Designing a nanobody against a phosphotransferase EIIB domain

The target is the phosphotransferase system EIIB component type 2/3 domain-containing protein from Eubacteriales.

Target sequence: MARAFKILSACGSGIATSSHVATSIRQGMADRGVNVEVRTCGVNEMSGLIDNVKPTIIVSTTSLESVRNVGDIKVMSGVPLLTGIGKNQFFDEMEGYLKSIS

Starting nanobody, numbered sequentially along the chain: EVQLAESGGGLVEPGGSLRLSCAASGRISGLYAMGWGRQAPGKQRELVATIASNGAIYYVDSVKGRFTISRDNAKNTVYLQMNSLKPEDTAVYYCNALERDRSGEYIFSWGQGTQVTVSS

Folding the sequences together gives this model.
Amino acid sequence: MARAFKILSACGSGIATSSHVATSIRQGMADRGVNVEVRTCGVNEMSGLIDNVKPTIIVSTTSLESVRNVGDIKVMSGVPLLTGIGKNQFFDEMEGYLKSIS
Amino acid sequence: EVQLAESGGGLVEPGGSLRLSCAASGRISGLYAMGWGRQAPGKQRELVATIASNGAIYYVDSVKGRFTISRDNAKNTVYLQMNSLKPEDTAVYYCNALERDRSGEYIFSWGQGTQVTVSS
């Protein structure tokens, strides 16, 4: 059975932002042979989703200061996926982390 | 949020050149990056080029050496100089902008698009 790592992607408001980030993660990890499930949410839903989904990585384009239960979950900025600047480094970092804990 | 106005599309022969322009207006104080994407018929939209406020630049591999993004800060306008155009560059080209608001949220938006057609 393939391991599907759970990624939680957060934005504050923009539908175009959250959709673009989630699509980029799915495609970038598929290109590298890493099985992920990406769930998007607003920051106000995040505490509940962290408890239920237990994500391996949180990707965010907004502040998570209001989210109490981030804990030790790896947090990555989604900004490189919006600009393309640093996109390959983003995917290298995500892939490397996920493989290191498999 | 910013408003984006792009122009400069058209029909051009292979090997030709076009220059696209995109002016940002409205709430521009939080503008972090501007750039271009494109969407060919039946394909997903792809990022083409980005210029960030700190001067960092991105190009997709298929356009490196042929396209140049530049910025006029006084006009809040970005340009895409497209040289050595090929039929595969045919697409609707969309300006994009990334803002950072006062709360630290990043907001990404697209313009309405301008058609570029490269054909004999």

Every structure and effect here is computed rather than measured, with each effect judged by comparing predicted interfaces.

What does Tyr106His do in the nanobody's CDR3 loop? Predicted binding is essentially unchanged, so the parent sequence stays. Histidine still rests on target Val79 but lacks tyrosine's backbone hydrogen bond to target Thr61. Nearby contacts shift too, and the gains and losses may cancel.

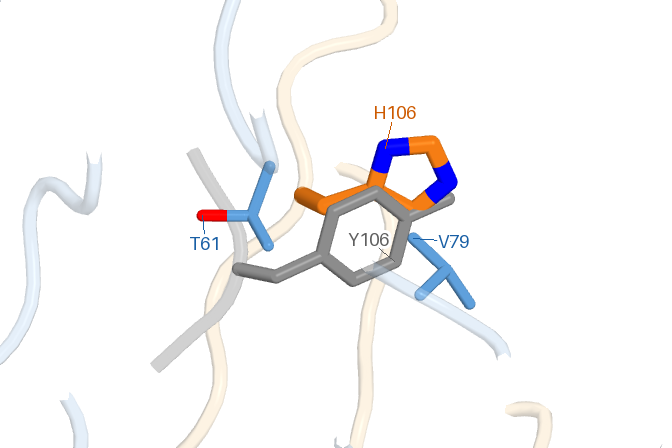
Tyr106His beside target Thr61 and Val79, with the old side chain gray, the new one orange and target residues blue. The close-ups each come from a single predicted structure, whose polar contacts are dashed; the text counts only contacts that most of the models share.

How does Ala52Phe fare in CDR2? It is predicted to diminish binding and is dropped. Alanine only grazes target Ile85, while phenylalanine packs against both Ile85 and Thr83. However, the binder's Thr50 and Ala56 lose their packing on those residues, suggesting that the ring crowds its neighbors.

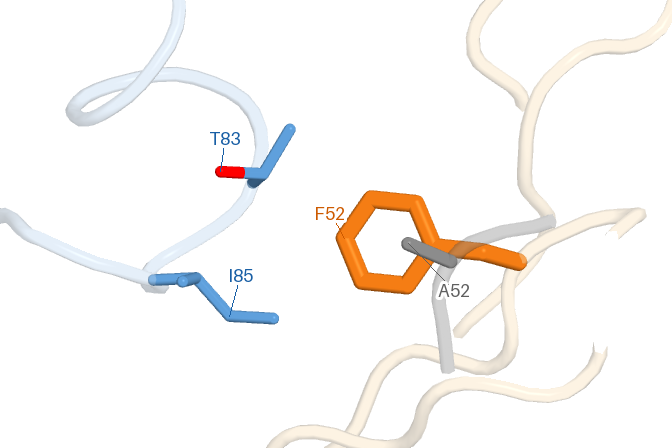
Ala52Phe with target Thr83 and Ile85.

What happens when Tyr32Ser in CDR1 joins Leu98Phe and Phe108Glu in CDR3? Predicted binding diminishes sharply, and the mutant has no reliable pose. In the parent sequence, Leu98 and Phe108 both cover target Leu82, while Tyr32 just brushes target Val79. A charged glutamate beside a greasy leucine is a plausible problem, but the three effects cannot be separated.

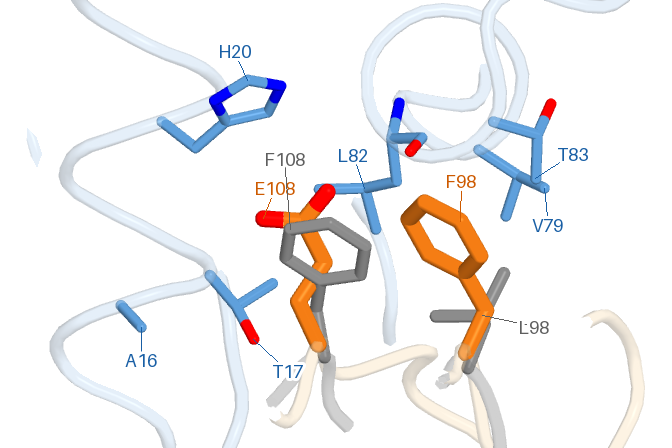
Phe108Glu and Leu98Phe overlaid on the parent's pose, near target Thr17, His20 and Leu82.

Does Ile57Thr in CDR2 matter? The prediction hardly moves, and isoleucine stays. Either side chain only skims target Ile85, so there seems to be little at stake.

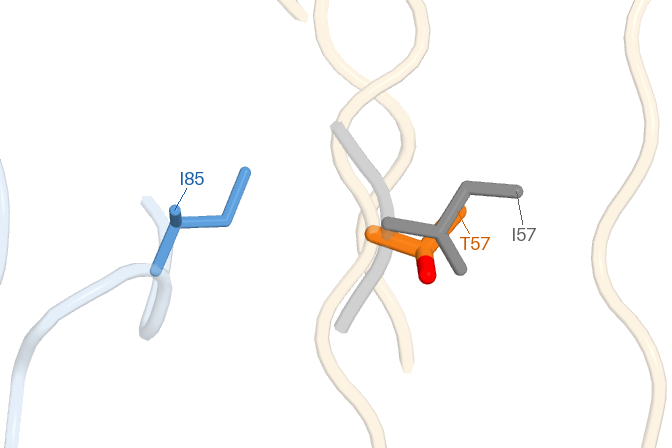
Ile57Thr near target Ile85.

What about Tyr106Arg? This mutation is predicted to diminish binding greatly. Tyrosine lies against target Val79 and bonds to the Thr61 backbone, whereas the arginine mutant cannot be placed with confidence. Since histidine is tolerated, this partly hydrophobic site may accept a ring more readily than a long, charged chain.

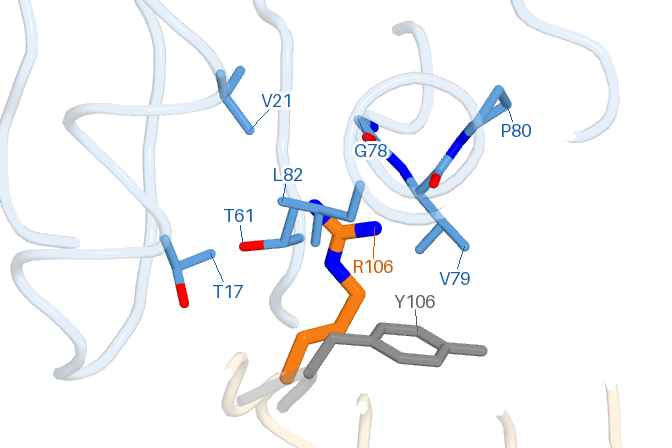
Tyr106Arg overlaid on the parent's pose, near target Thr61, Val79 and Leu82.

How do Tyr32Phe, Tyr58His and Gly104Ser, one in each CDR, work together? They are predicted to diminish binding and are left behind. His58 keeps tyrosine's packing on target Gly84 and Ile85 and adds a hydrogen bond to the Gly84 backbone. Phe32 remains marginal, and Ser104 newly brushes target Thr61, Thr62 and Ser63. These contacts do not explain the decline.

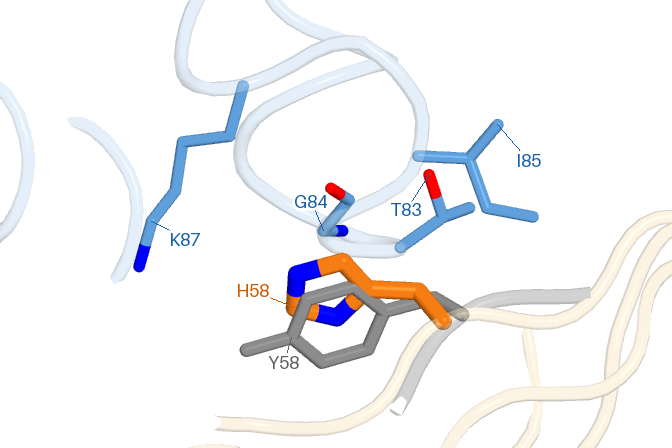
Tyr58His with target Gly84, Ile85 and Lys87.

What comes of combining Ala33Gln in CDR1 with Tyr58Asn and, in CDR3, Glu105Leu? Binding is expected to diminish, so the parent sequence stands. Gln33 and Asn58 gain hydrogen bonds to the backbone of target Thr83 and Gly84, respectively. But leucine cannot reproduce Glu105's hydrogen bonds to the target's Gly12 and Ser13, and the binder's Leu47, Thr50 and Ala56 all lose packing. Together, the losses apparently outweigh the gains.

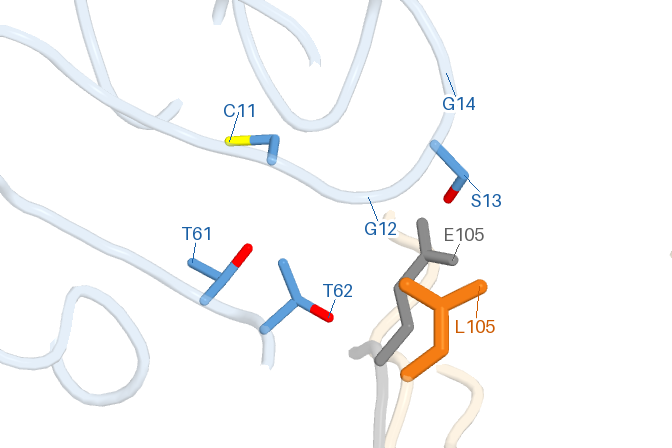
Glu105Leu beside target Gly12, Ser13 and Thr62.

Does Ser103Thr in CDR3 make a difference? Predicted binding stays level, and the mutation is not kept. Neither residue touches the target consistently, so the extra methyl group probably has nothing to engage.

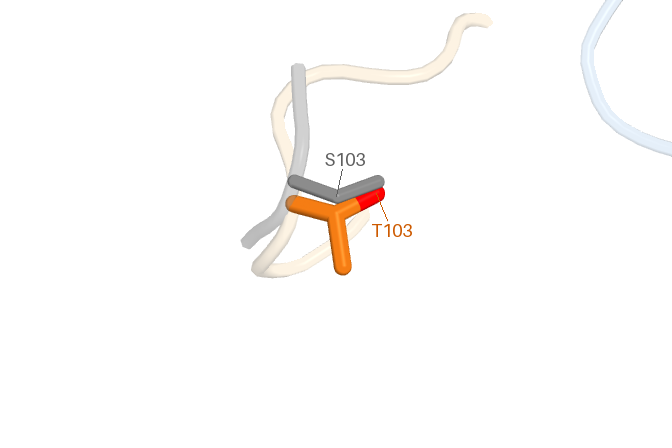
Ser103Thr, with no target residue close enough to draw.

What is the effect of Thr50Ile and Ala56Leu in CDR2, along with Gly104Ser? The trio is predicted to diminish binding severely. Ile50 still packs on target Thr83 but has no hydroxyl to bond with its backbone, and framework Leu47 loses its contact there too. Leu56 touches target Ile85 as alanine did, and Ser104 makes only glancing contact. The missing hydrogen bond is a reasonable suspect, though it is not tested alone.

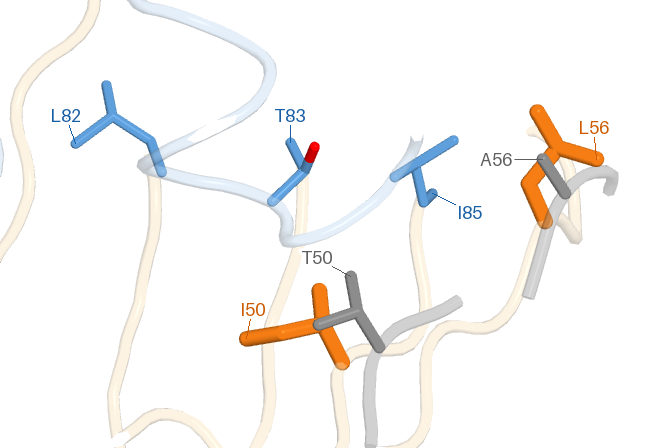
Thr50Ile and Ala56Leu near target Leu82, Thr83 and Ile85.

How does Phe108Leu perform? It is predicted to boost binding and enters the parent sequence. Like phenylalanine, leucine packs on target Thr17, His20 and Leu82, and its backbone hydrogen-bonds to Thr17. The unchanged contacts offer no explanation, though a smaller hydrophobic side chain may sit more comfortably among these helical residues.

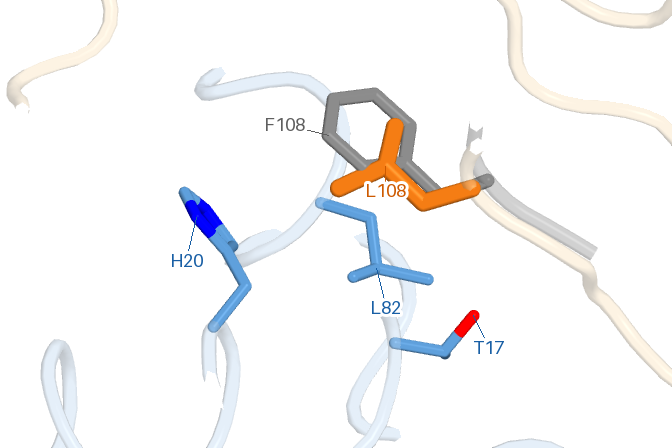
Phe108Leu against target Thr17, His20 and Leu82.

What if Thr50His, Ala52Tyr and Tyr106His arrive together? Expected binding diminishes steeply, and no dependable pose emerges. His106 was tolerated alone in the starting design, which points toward the CDR2 pair. Two rings now replace small residues near target Thr83 and Ile85, possibly crowding the site and disrupting the hydrogen bond that Thr50 supplied.

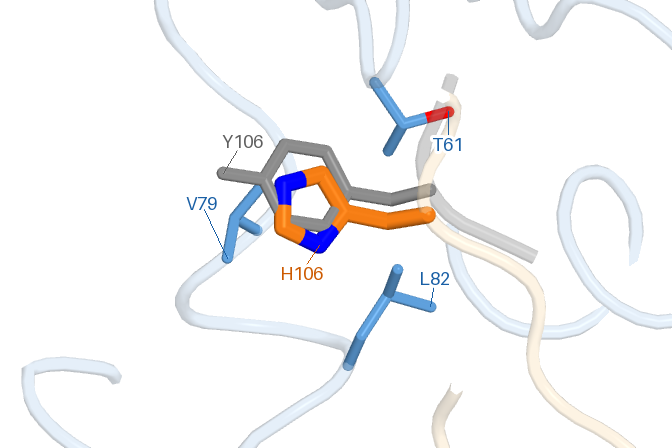
Tyr106His with target Thr61, Val79 and Leu82.

What does Tyr58Phe change? The mutant is predicted to bind about as well as the parent sequence, which keeps its tyrosine. Removing the hydroxyl costs a hydrogen bond to target Lys87, but the ring still lies on target Gly84 and Ile85. That bond therefore looks dispensable.

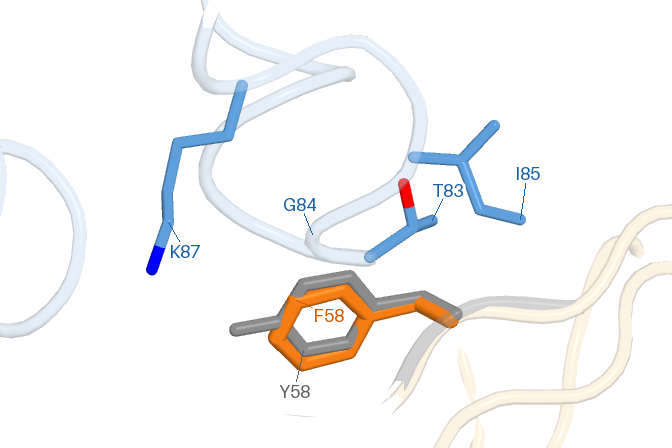
Tyr58Phe beside target Gly84, Ile85 and Lys87.

Where does Ala52Leu lead? To a predicted boost in binding, and the mutation is carried forward. Leucine turns alanine's faint contact into packing on target Thr83 and Ile85, while framework Gln44 gains contact with target Thr23. The binder's Ala56 loses its packing, as it did with Phe52, but this time Thr50 keeps its hold on Thr83. Leucine seems to fill the space with less crowding than a ring.

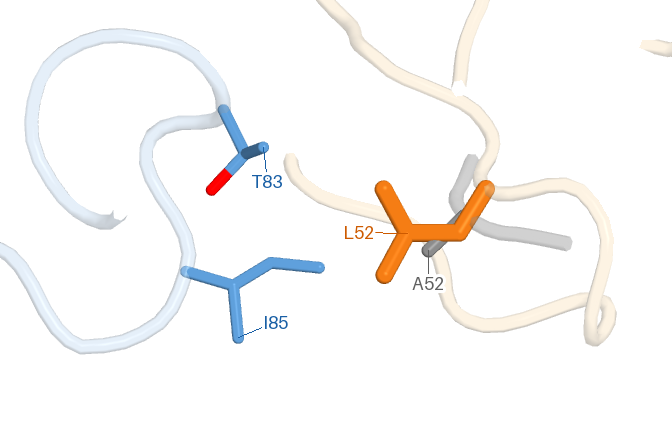
Ala52Leu with target Thr83 and Ile85.

And Leu52Ile? Predicted binding is much the same, so leucine remains. Both isomers pack on target Thr83 and Ile85, suggesting that size and hydrophobicity count for more here than the position of the branch.

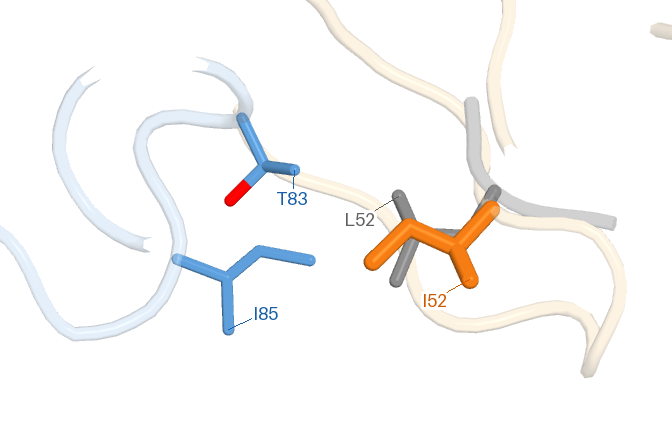
Leu52Ile with target Thr83 and Ile85.

What happens with Leu98Met? Methionine is predicted to diminish binding and is not adopted. It keeps leucine's contact with target Leu82 and also reaches Thr83, so lost contacts are not the explanation. A compact, branched side chain may fit better than a long, flexible one.

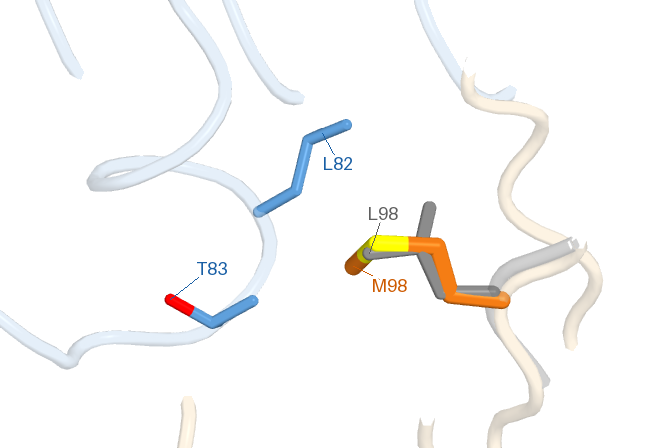
Leu98Met beside target Leu82 and Thr83.

How does the mutant with Tyr58Lys and the CDR3 mutations Arg100Glu and Glu105Asp behave? Its predicted binding is diminished, and it is set aside. Aspartate keeps the charge but loses glutamate's hydrogen bonds to the backbone of target Gly12 and Ser13, perhaps because it is one carbon shorter. Lys58 also gives up packing on target Gly84, and position 100 has no stable contact either way. The blame may be shared.

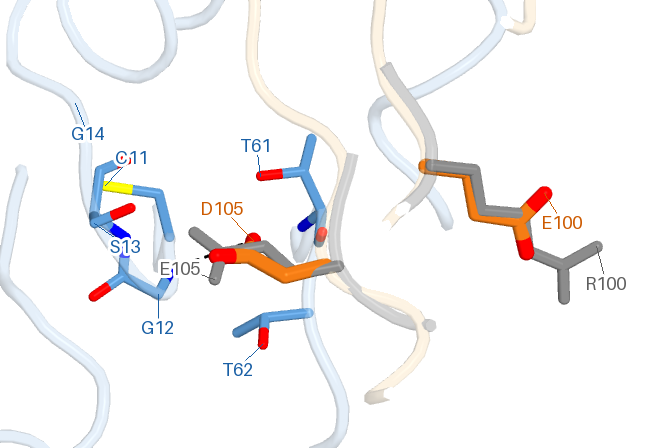
Glu105Asp and Arg100Glu, shown with target Gly12, Ser13 and Thr62.

What do Thr50Ile, Leu52Tyr and Glu105Val do as a set? They are predicted to diminish binding drastically, leaving no trustworthy pose. The mutant lacks the side chains that hydrogen-bond to the target backbone at Thr83 and at Gly12 and Ser13, and it again has a ring at position 52. Any of these could contribute.

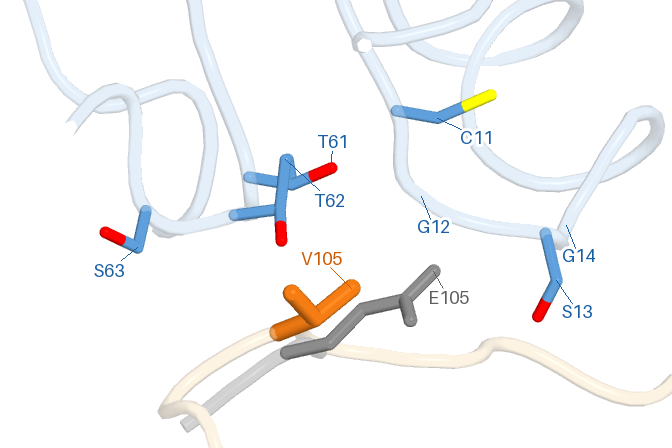
Glu105Val overlaid on the parent's pose, near target Gly12, Ser13 and Thr62.

What follows from Gly30Asn in CDR1, Ala56Pro in CDR2 and Arg100Lys in CDR3? Together they are predicted to boost binding, and all three are kept. Positions 30 and 100 have no lasting contact with the target, and proline, like alanine, only grazes target Ile85, so the contacts leave the gain unexplained. Replacing glycine and introducing proline might steady the loops, but no single mutation can be credited.

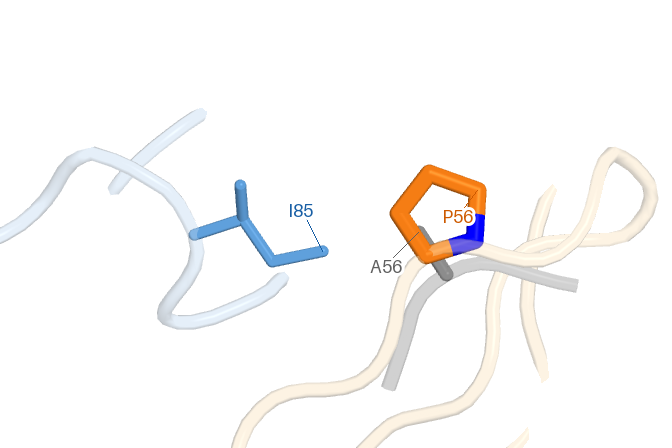
Ala56Pro near target Ile85.

The best design overall carries Gly30Asn, Ala52Leu, Ala56Pro, Arg100Lys and Phe108Leu. It has a confidently modelled interface and is predicted to bind far better than the starting nanobody.

Final sequence: EVQLAESGGGLVEPGGSLRLSCAASGRISNLYAMGWGRQAPGKQRELVATILSNGPIYYVDSVKGRFTISRDNAKNTVYLQMNSLKPEDTAVYYCNALEKDRSGEYILSWGQGTQVTVSS

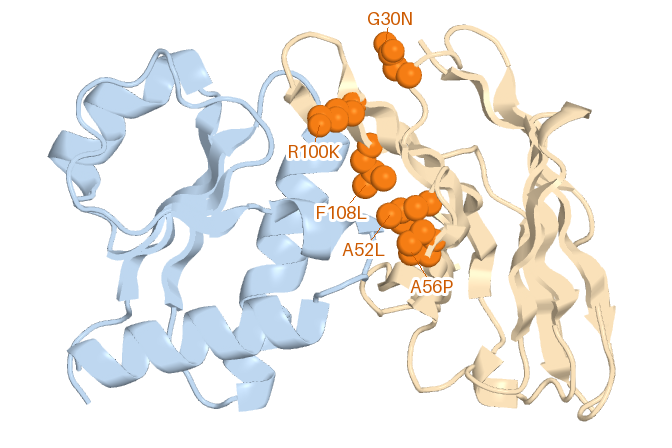
The final complex, with the target pale blue, the binder pale orange and side chains that differ from the start as orange spheres.

For this target, the predictions favor medium-sized, branched hydrophobic side chains at three binder positions: leucine or isoleucine at 52 against target Thr83 and Ile85, leucine at 98 against Leu82, and leucine at 108 against Thr17, His20 and Leu82. They favor rings at 106, over target Val79, and at 58, over Gly84, where the tyrosine hydroxyl appears optional. Framework Gln44 and Leu47 add packing in the model but were never varied.

The predictions also favor keeping two polar anchors, with Thr50 bonding to the backbone of target Thr83 and Glu105 to that of Gly12 and Ser13. Every mutant replacing either one fares worse, though always alongside other mutations. Asn30, Pro56 and Lys100 are supported only as a group. The substitutions to avoid are an aromatic ring at 52, methionine at 98, arginine at 106 and, less certainly, glutamate at 108. An extra contact or hydrogen bond does not by itself mean better predicted binding, especially when it displaces one of the binder's existing contacts.